Biochemist: The target is phosphoribosylglycinamide formyltransferase from the Cyanobacteriota/Melainabacteria group, possibly just one domain of it: MPAREQVKILLLKRNMTITELASRMTEFTGKKYSRQNLSNKLSKRTLRFEEFEVIAEILGYKIELIDRENSK

The starting binder is a nanobody, numbered sequentially along its chain: QVQLQESGGGLVQAGGSLRLSCAGSGRISHIYIMAWFRQAPGKEREFVSSIFWSSGNTVYRDSVKGRFTIARDNAANAVYLQMNSLKPEDTAVYYCAAGNLTSGFNYWGQGTQVTVSS

A model of the two together, with the target as the first chain:
């Protein structure tokens, strides 16, 4: 599933705009984000996994890797 | 309200270490992120490091990665910044900040001076 569609779903659930998300990402990481910069990363599939981790944190979601060999 | 108090600043030679502390008091149950910022004379305040309270995930400014470590102590309602391999360019007033994920940083400490001599 593309990160763009996941981020769109999460933003809708939180009633948050891409502009607001970019502002929080900038504040919480010290790296500059804008609405245009973030939208471009999503549409061009250049969003780094570390950036998606921060997006998930801001939107109140946890990313989990489930070990298929040792899961219960 | 949340009150933040920094401590642990001081004067240190280049290559040395300092540990900053930020104690939180008051209604801290609504704090979801804490961070350290710094401001050198005549410069803009800049991000140093942040920690997401629930997950413990951390973010660092590139210039401090590998030298600085942010940590939290849930029992003490505190965050720490271990600063190793200090350089004169790390000289600044260091501020603790706290906030929530939707409105950002709402609470700031008074700052603690860190001076790194060459």
């Amino acid at each position: 599933m593309p990160a763009r569609e996941q981020v769109k779903i999460l933003l809708l659930k939180r009633n948050m705009t891409i502009t607001e998300l970019a502002s929080r990402m900038t504040e919480f990481t010290g790296k500059k984000y804008s609405r245009q910069n973030l939208s471009n990363k999503l549409s061009k599939r250049t969003l780094r996994f570390e950036e998606f981790e921060v997006i998930a944190e801001i939107l109140g979601y946890k990313i989990e890797l489930i070990d298929r060999e040792n899961s219960k | 309200q949340v009150q933040l108090q920094e401590s642990g600043g001081g004067l240190v030679q280049a290559g040395g270490s300092l540990r900053l502390s930020c104690a939180g008091s008051g209604r801290i149950s609504h704090i979801y992120i804490m961070a350290w910022f710094r401001q050198a004379p005549g410069k803009e305040r800049e991000f140093v490091s942040s920690i997401f309270w629930s997950s413990g995930n951390t973010v660092y400014r590139d210039s401090v990665k590998g030298r600085f470590t942010i940590a939290r102590d849930n029992a003490a309602n505190a965050v720490y910044l271990q600063m190793n391999s200090l350089k004169p360019e790390d000289t600044a007033v260091y501020y603790c900040a706290a906030g929530n994920l939707t409105s950002g940083f709402n609470y700031w400490g008074q700052g603690t001076q860190v001076t790194v001599s060459s």

Structural biologist: All structures and binding effects here are computed predictions, not measurements.

Biochemist: Where does the mutant with Leu101 to Trp and Gly104 to Pro, both in CDR3, land relative to the starting template?

Structural biologist: Far below it, as predicted. In the template, Leu101 rests against target Ile58, and Gly104 grazes target Arg24, Glu27 and Phe28. The mutant cannot be placed reliably. Tryptophan's bulk or proline's rigid backbone could be responsible.

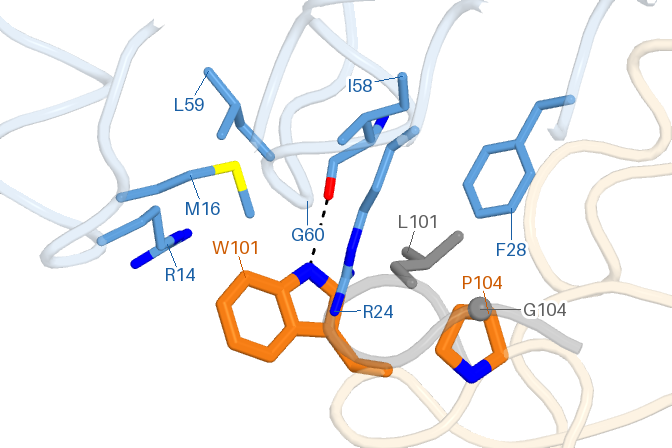
Leu101 to Trp and Gly104 to Pro near target Arg24, Phe28 and Ile58, with old side chains gray, new ones orange and target residues blue. Only one of the repeated predictions is pictured each time, with dashes for its possible hydrogen bonds; the text follows the consensus of the predictions, so the two can differ.

Biochemist: Is Gly104 to Ser, alone, harmful or helpful to the complex?

Structural biologist: Very harmful in the prediction, which finds no dependable binding arrangement. Glycine may suit this close approach to the target because it has no side chain and allows unusual backbone angles.

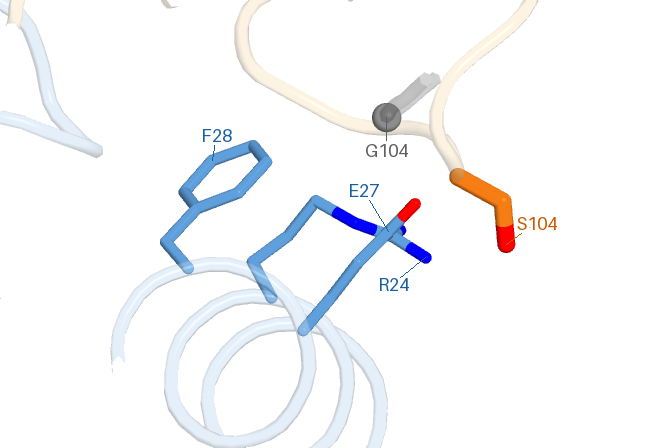
Gly104 to Ser, laid onto the template's pose beside target Arg24, Glu27 and Phe28.

Biochemist: Does Gly99 to Ala, also in CDR3, impair binding?

Structural biologist: Yes, predicted binding is badly impaired, and the binder's placement becomes uncertain. Gly99 has no steady contact with the target, so contacts don't explain this. Perhaps the added methyl group disturbs the loop's shape.

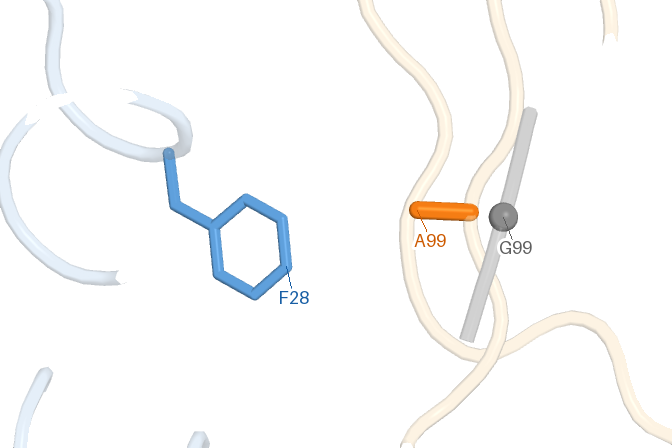
Gly99 to Ala, shown with target Phe28.

Biochemist: Is binding gained or reduced with Phe105 to Trp in CDR3?

Structural biologist: Greatly reduced, by the prediction. Phe105 lies against target Glu27 and Phe28 and makes a backbone hydrogen bond to Glu27. With tryptophan, no convincing complex emerges, suggesting that the larger ring doesn't fit.

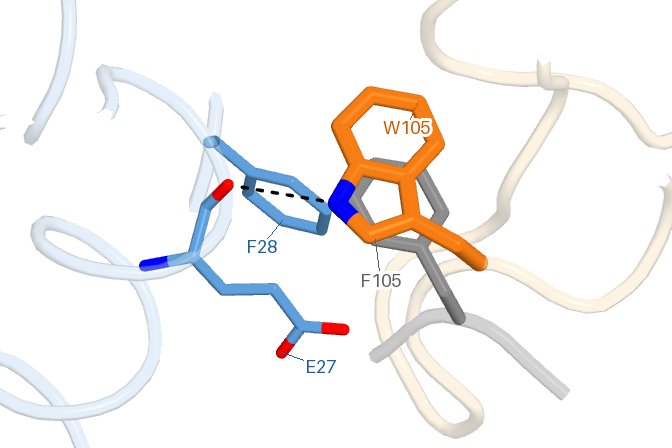
Phe105 to Trp beside target Glu27 and Phe28.

Biochemist: Where does Ser55 to Tyr in CDR2, combined with Leu101 to Ile, land relative to the template?

Structural biologist: Below it in predicted binding. Ser55 donates or accepts a hydrogen bond with target Glu57, whereas tyrosine loses that bond and leans on target Glu57 and Lys62. Ile101 keeps the contact with target Ile58 and adds a backbone hydrogen bond to target Arg24. Losing serine's bond may outweigh these gains, but neither mutation is isolated.

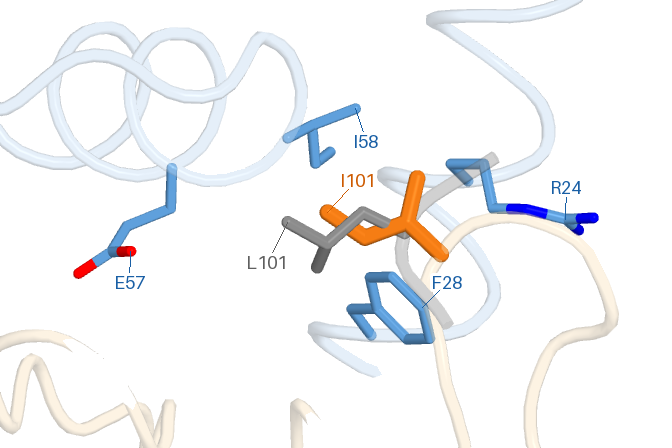
Leu101 to Ile among target Arg24, Phe28, Glu57 and Ile58.

Biochemist: Is Phe52 to Asn, in CDR2, harmful or helpful?

Structural biologist: It is predicted to be very harmful. The ring sits against target Phe28 and Glu57, and the mutant has no trustworthy placement. A small polar amide probably cannot replace that broad nonpolar surface.

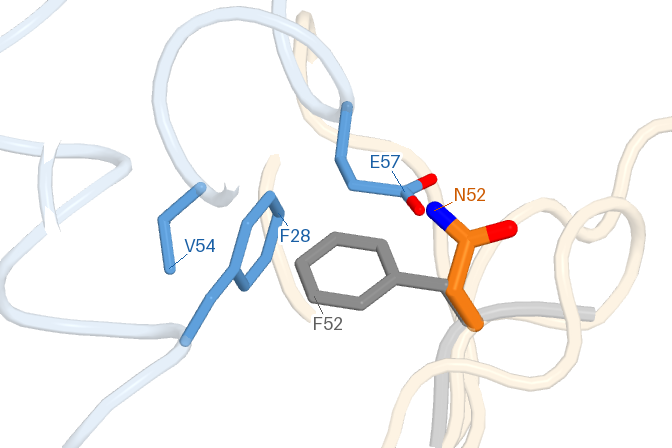
Phe52 to Asn, laid onto the template's pose near target Phe28, Val54 and Glu57.

Biochemist: Do Ser103 to Gln and Gly104 to Arg, together in CDR3, impair binding?

Structural biologist: Yes, modelled binding suffers severely. Ser103 only brushes target Arg24, which Gly104 also approaches, and the mutant's position is unresolved. Long side chains might crowd the loop, and the new arginine might repel Arg24. The starting design remains the template.

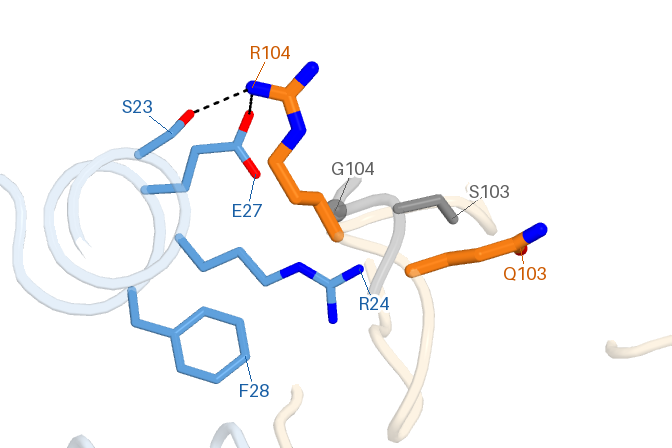
Ser103 to Gln and Gly104 to Arg near target Ser23, Arg24, Glu27 and Phe28.

Biochemist: Is binding gained or reduced with Tyr32 to Asn in CDR1?

Structural biologist: Gained, in the prediction, and this mutant becomes the template. Neither residue touches the target consistently, so the contacts offer no explanation. An indirect effect on the neighboring binder Ile33, which meets target Phe28, is conceivable.

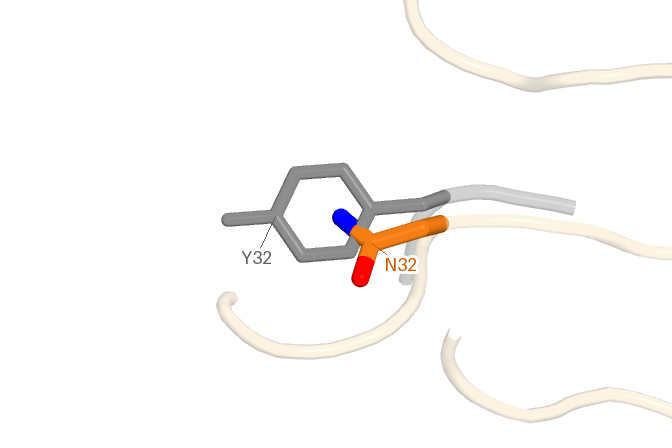
Tyr32 to Asn, with no target residue close enough to draw.

Biochemist: Where does Asn57 to Phe in CDR2, with Ser103 to Gly, land relative to this new template?

Structural biologist: Above it in computed binding, so both mutations join Asn32 in the template. Binder Asn57 hydrogen-bonds to target Glu57. Phenylalanine instead lies across the target's helical Glu53, Val54 and Glu57, and binder Phe52 gains contact with target Ile58. Position 103 still just skims target Arg24. The ring plausibly helps by covering valine and the glutamates' nonpolar stems, though the glycine could contribute too.

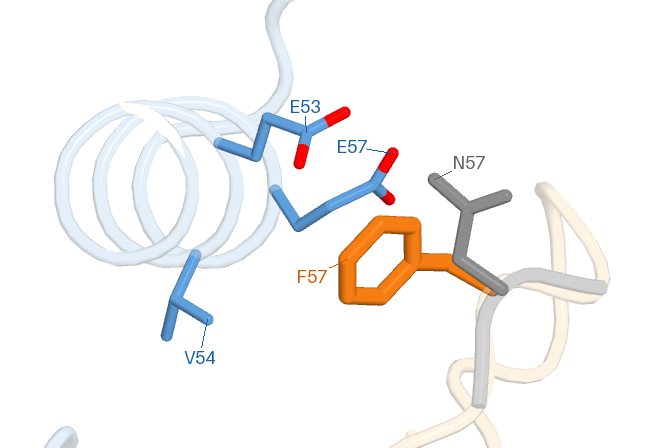
Asn57 to Phe beside target Glu53, Val54 and Glu57.

Biochemist: On this template, is Gly104 to Ser harmful or helpful?

Structural biologist: Again very harmful, the prediction says. Where glycine lightly touches target Arg24, Glu27 and Phe28, serine now forms a hydrogen bond to Glu27. That bond may not repay the cost of straining the loop or stripping water from polar groups.

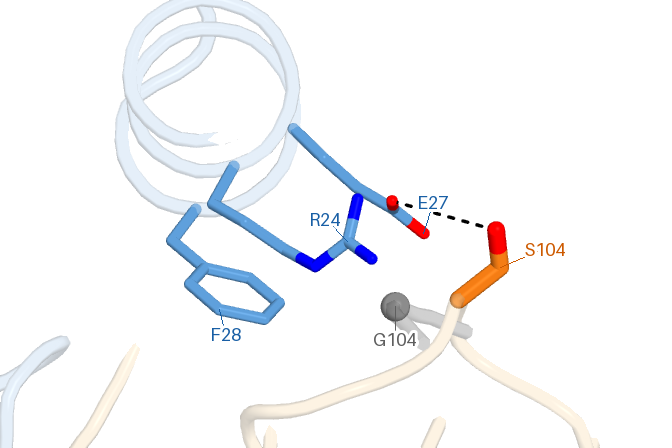
Gly104 to Ser near target Arg24, Glu27 and Phe28.

Biochemist: Does Ile33 to Thr, in CDR1, impair binding?

Structural biologist: Yes, expected binding falls sharply. Both residues contact target Phe28, but binder Phe105 loses its backbone hydrogen bond to target Glu27. Smaller and more polar, threonine probably makes a poorer partner for the ring and may let CDR3 shift.

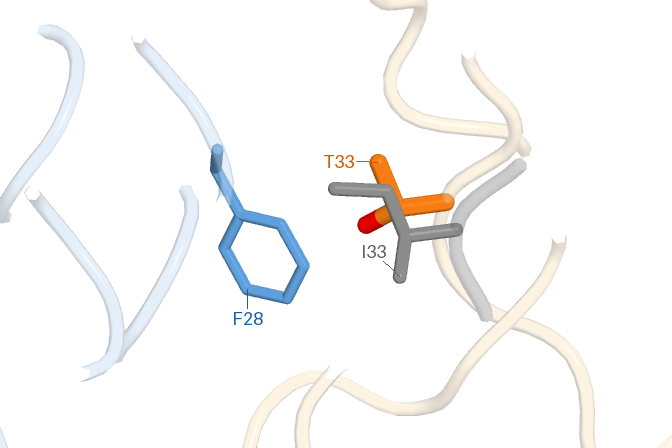
Ile33 to Thr beside target Phe28.

Biochemist: Is binding gained or reduced with Phe52 to Leu?

Structural biologist: Much reduced, as modelled. Phe52 now spans target Phe28, Glu57 and Ile58, while leucine yields no reliable complex. Since asparagine also fares badly, the site seems to need the ring's size or flat shape, beyond simple hydrophobicity.

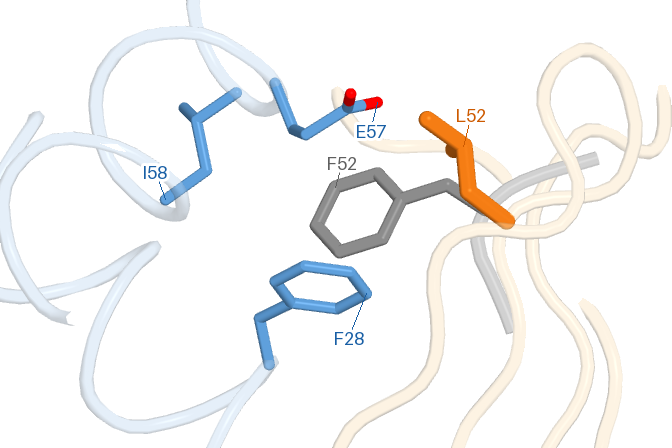
Phe52 to Leu among target Phe28, Glu57 and Ile58.

Biochemist: Where does Thr102 to Gly, in CDR3, land relative to the template?

Structural biologist: About on par in the prediction, so the template keeps threonine. Glycine gives up a contact with target Met16 but retains the backbone hydrogen bond to target Arg24. The side chain apparently adds little.

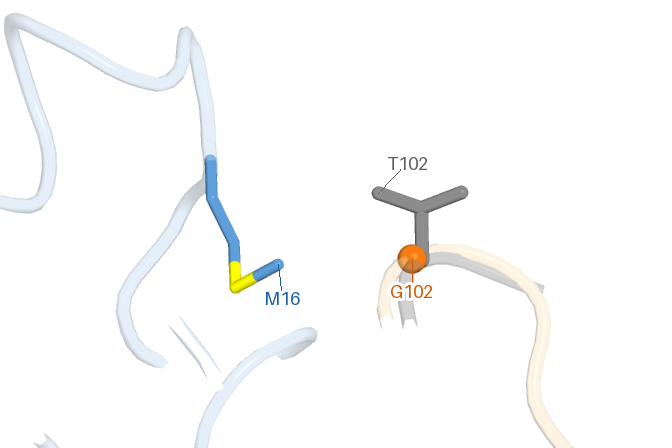
Thr102 to Gly near target Met16.

Biochemist: Is Thr102 to Gly together with Gly104 to Ser harmful or helpful?

Structural biologist: Strongly harmful to the predicted complex. Gly102 again loses target Met16 and holds its bond to Arg24, while Ser104 only grazes target Glu27. The single mutants point to serine as the cause, and extra flexibility nearby doesn't rescue it.

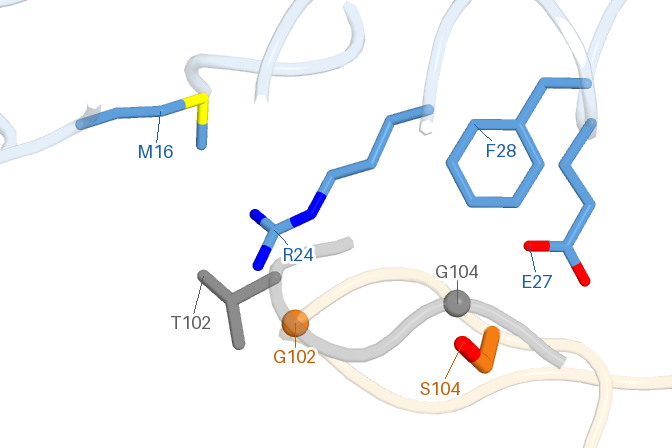
Thr102 to Gly and Gly104 to Ser with target Met16, Arg24, Glu27 and Phe28.

Biochemist: Does Ile33 to Val with Gly104 to Ser impair binding?

Structural biologist: Yes, computed binding is far poorer. Valine preserves the contact with target Phe28 and serine hydrogen-bonds to target Glu27, but binder Phe52 parts from target Ile58. Serine alone is so damaging that valine's effect can't be judged.

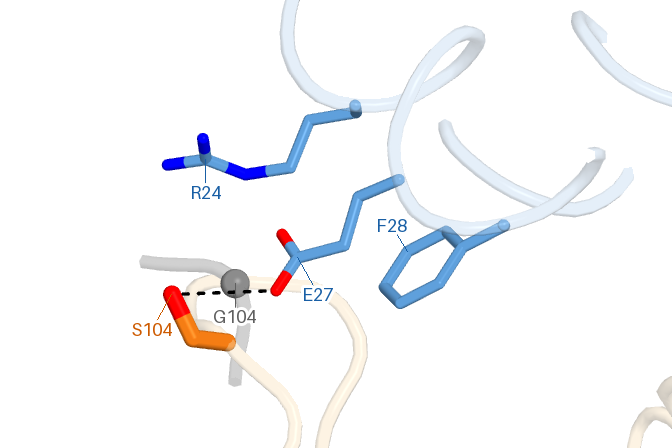
Gly104 to Ser beside target Arg24, Glu27 and Phe28.

Biochemist: Is binding gained or reduced with Phe57 to Leu plus Gly104 to Ser?

Structural biologist: Predicted binding is heavily reduced. Leucine still meets target Glu53 and Val54 but no longer Glu57, and Ser104 just brushes target Glu27. Binder Leu101 picks up target Phe28, while binder Phe52 loses target Ile58. Serine could account for the drop, leaving leucine's own cost unknown.

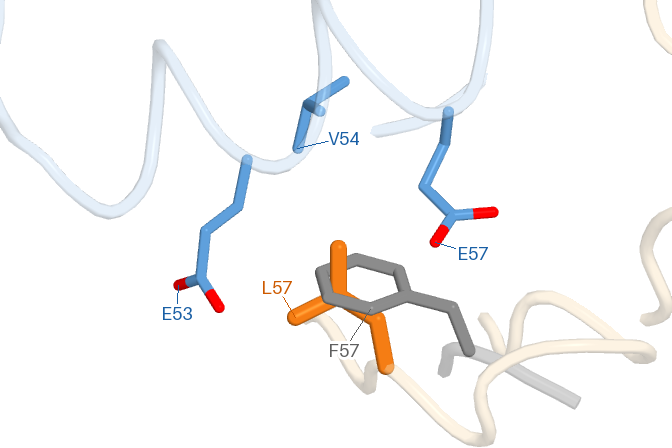
Phe57 to Leu near target Glu53, Val54 and Glu57.

Biochemist: Which design comes out best overall?

Structural biologist: The template carrying Tyr32 to Asn, Asn57 to Phe and Ser103 to Gly. It is predicted to bind far better than the start, with a confidently modelled interface: QVQLQESGGGLVQAGGSLRLSCAGSGRISHINIMAWFRQAPGKEREFVSSIFWSSGFTVYRDSVKGRFTIARDNAANAVYLQMNSLKPEDTAVYYCAAGNLTGGFNYWGQGTQVTVSS

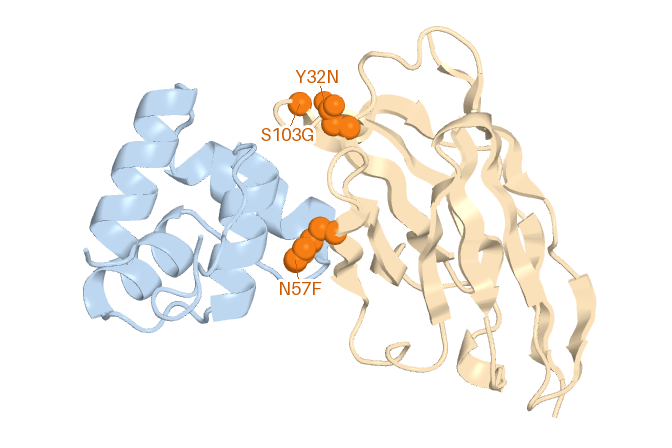
The whole final complex, with the target pale blue, the binder pale orange and side chains that differ from the start as orange spheres.

Biochemist: What does this target want from a binder?

Structural biologist: The predictions favor nonpolar side chains around target Phe28, supplied by binder Ile33, Phe52, Phe105 and framework Phe47. Phe52 and Leu101 also cover target Ile58, and framework Val59 meets target Thr29. Binder Phe57 along target Glu53, Val54 and Glu57 is favored in company with Gly103, and Asn32 is preferred to tyrosine despite lacking steady contact.

Hydrogen bonds complete the modelled interface: binder Ser50 to the backbone of target Phe28, Ser55 to target Glu57, and the backbones of Thr102 and Phe105 to target Arg24 and Glu27, respectively. The side chain at 102 looks dispensable, while the roles of Phe47, Ser50 and Val59 rest on contacts alone.

Within the binder, the predictions favor keeping glycine at 99 and 104, even where serine at 104 offers a new hydrogen bond. They also argue against threonine at 33, enlarging Phe105 to tryptophan, and giving up the aromatic ring at 52.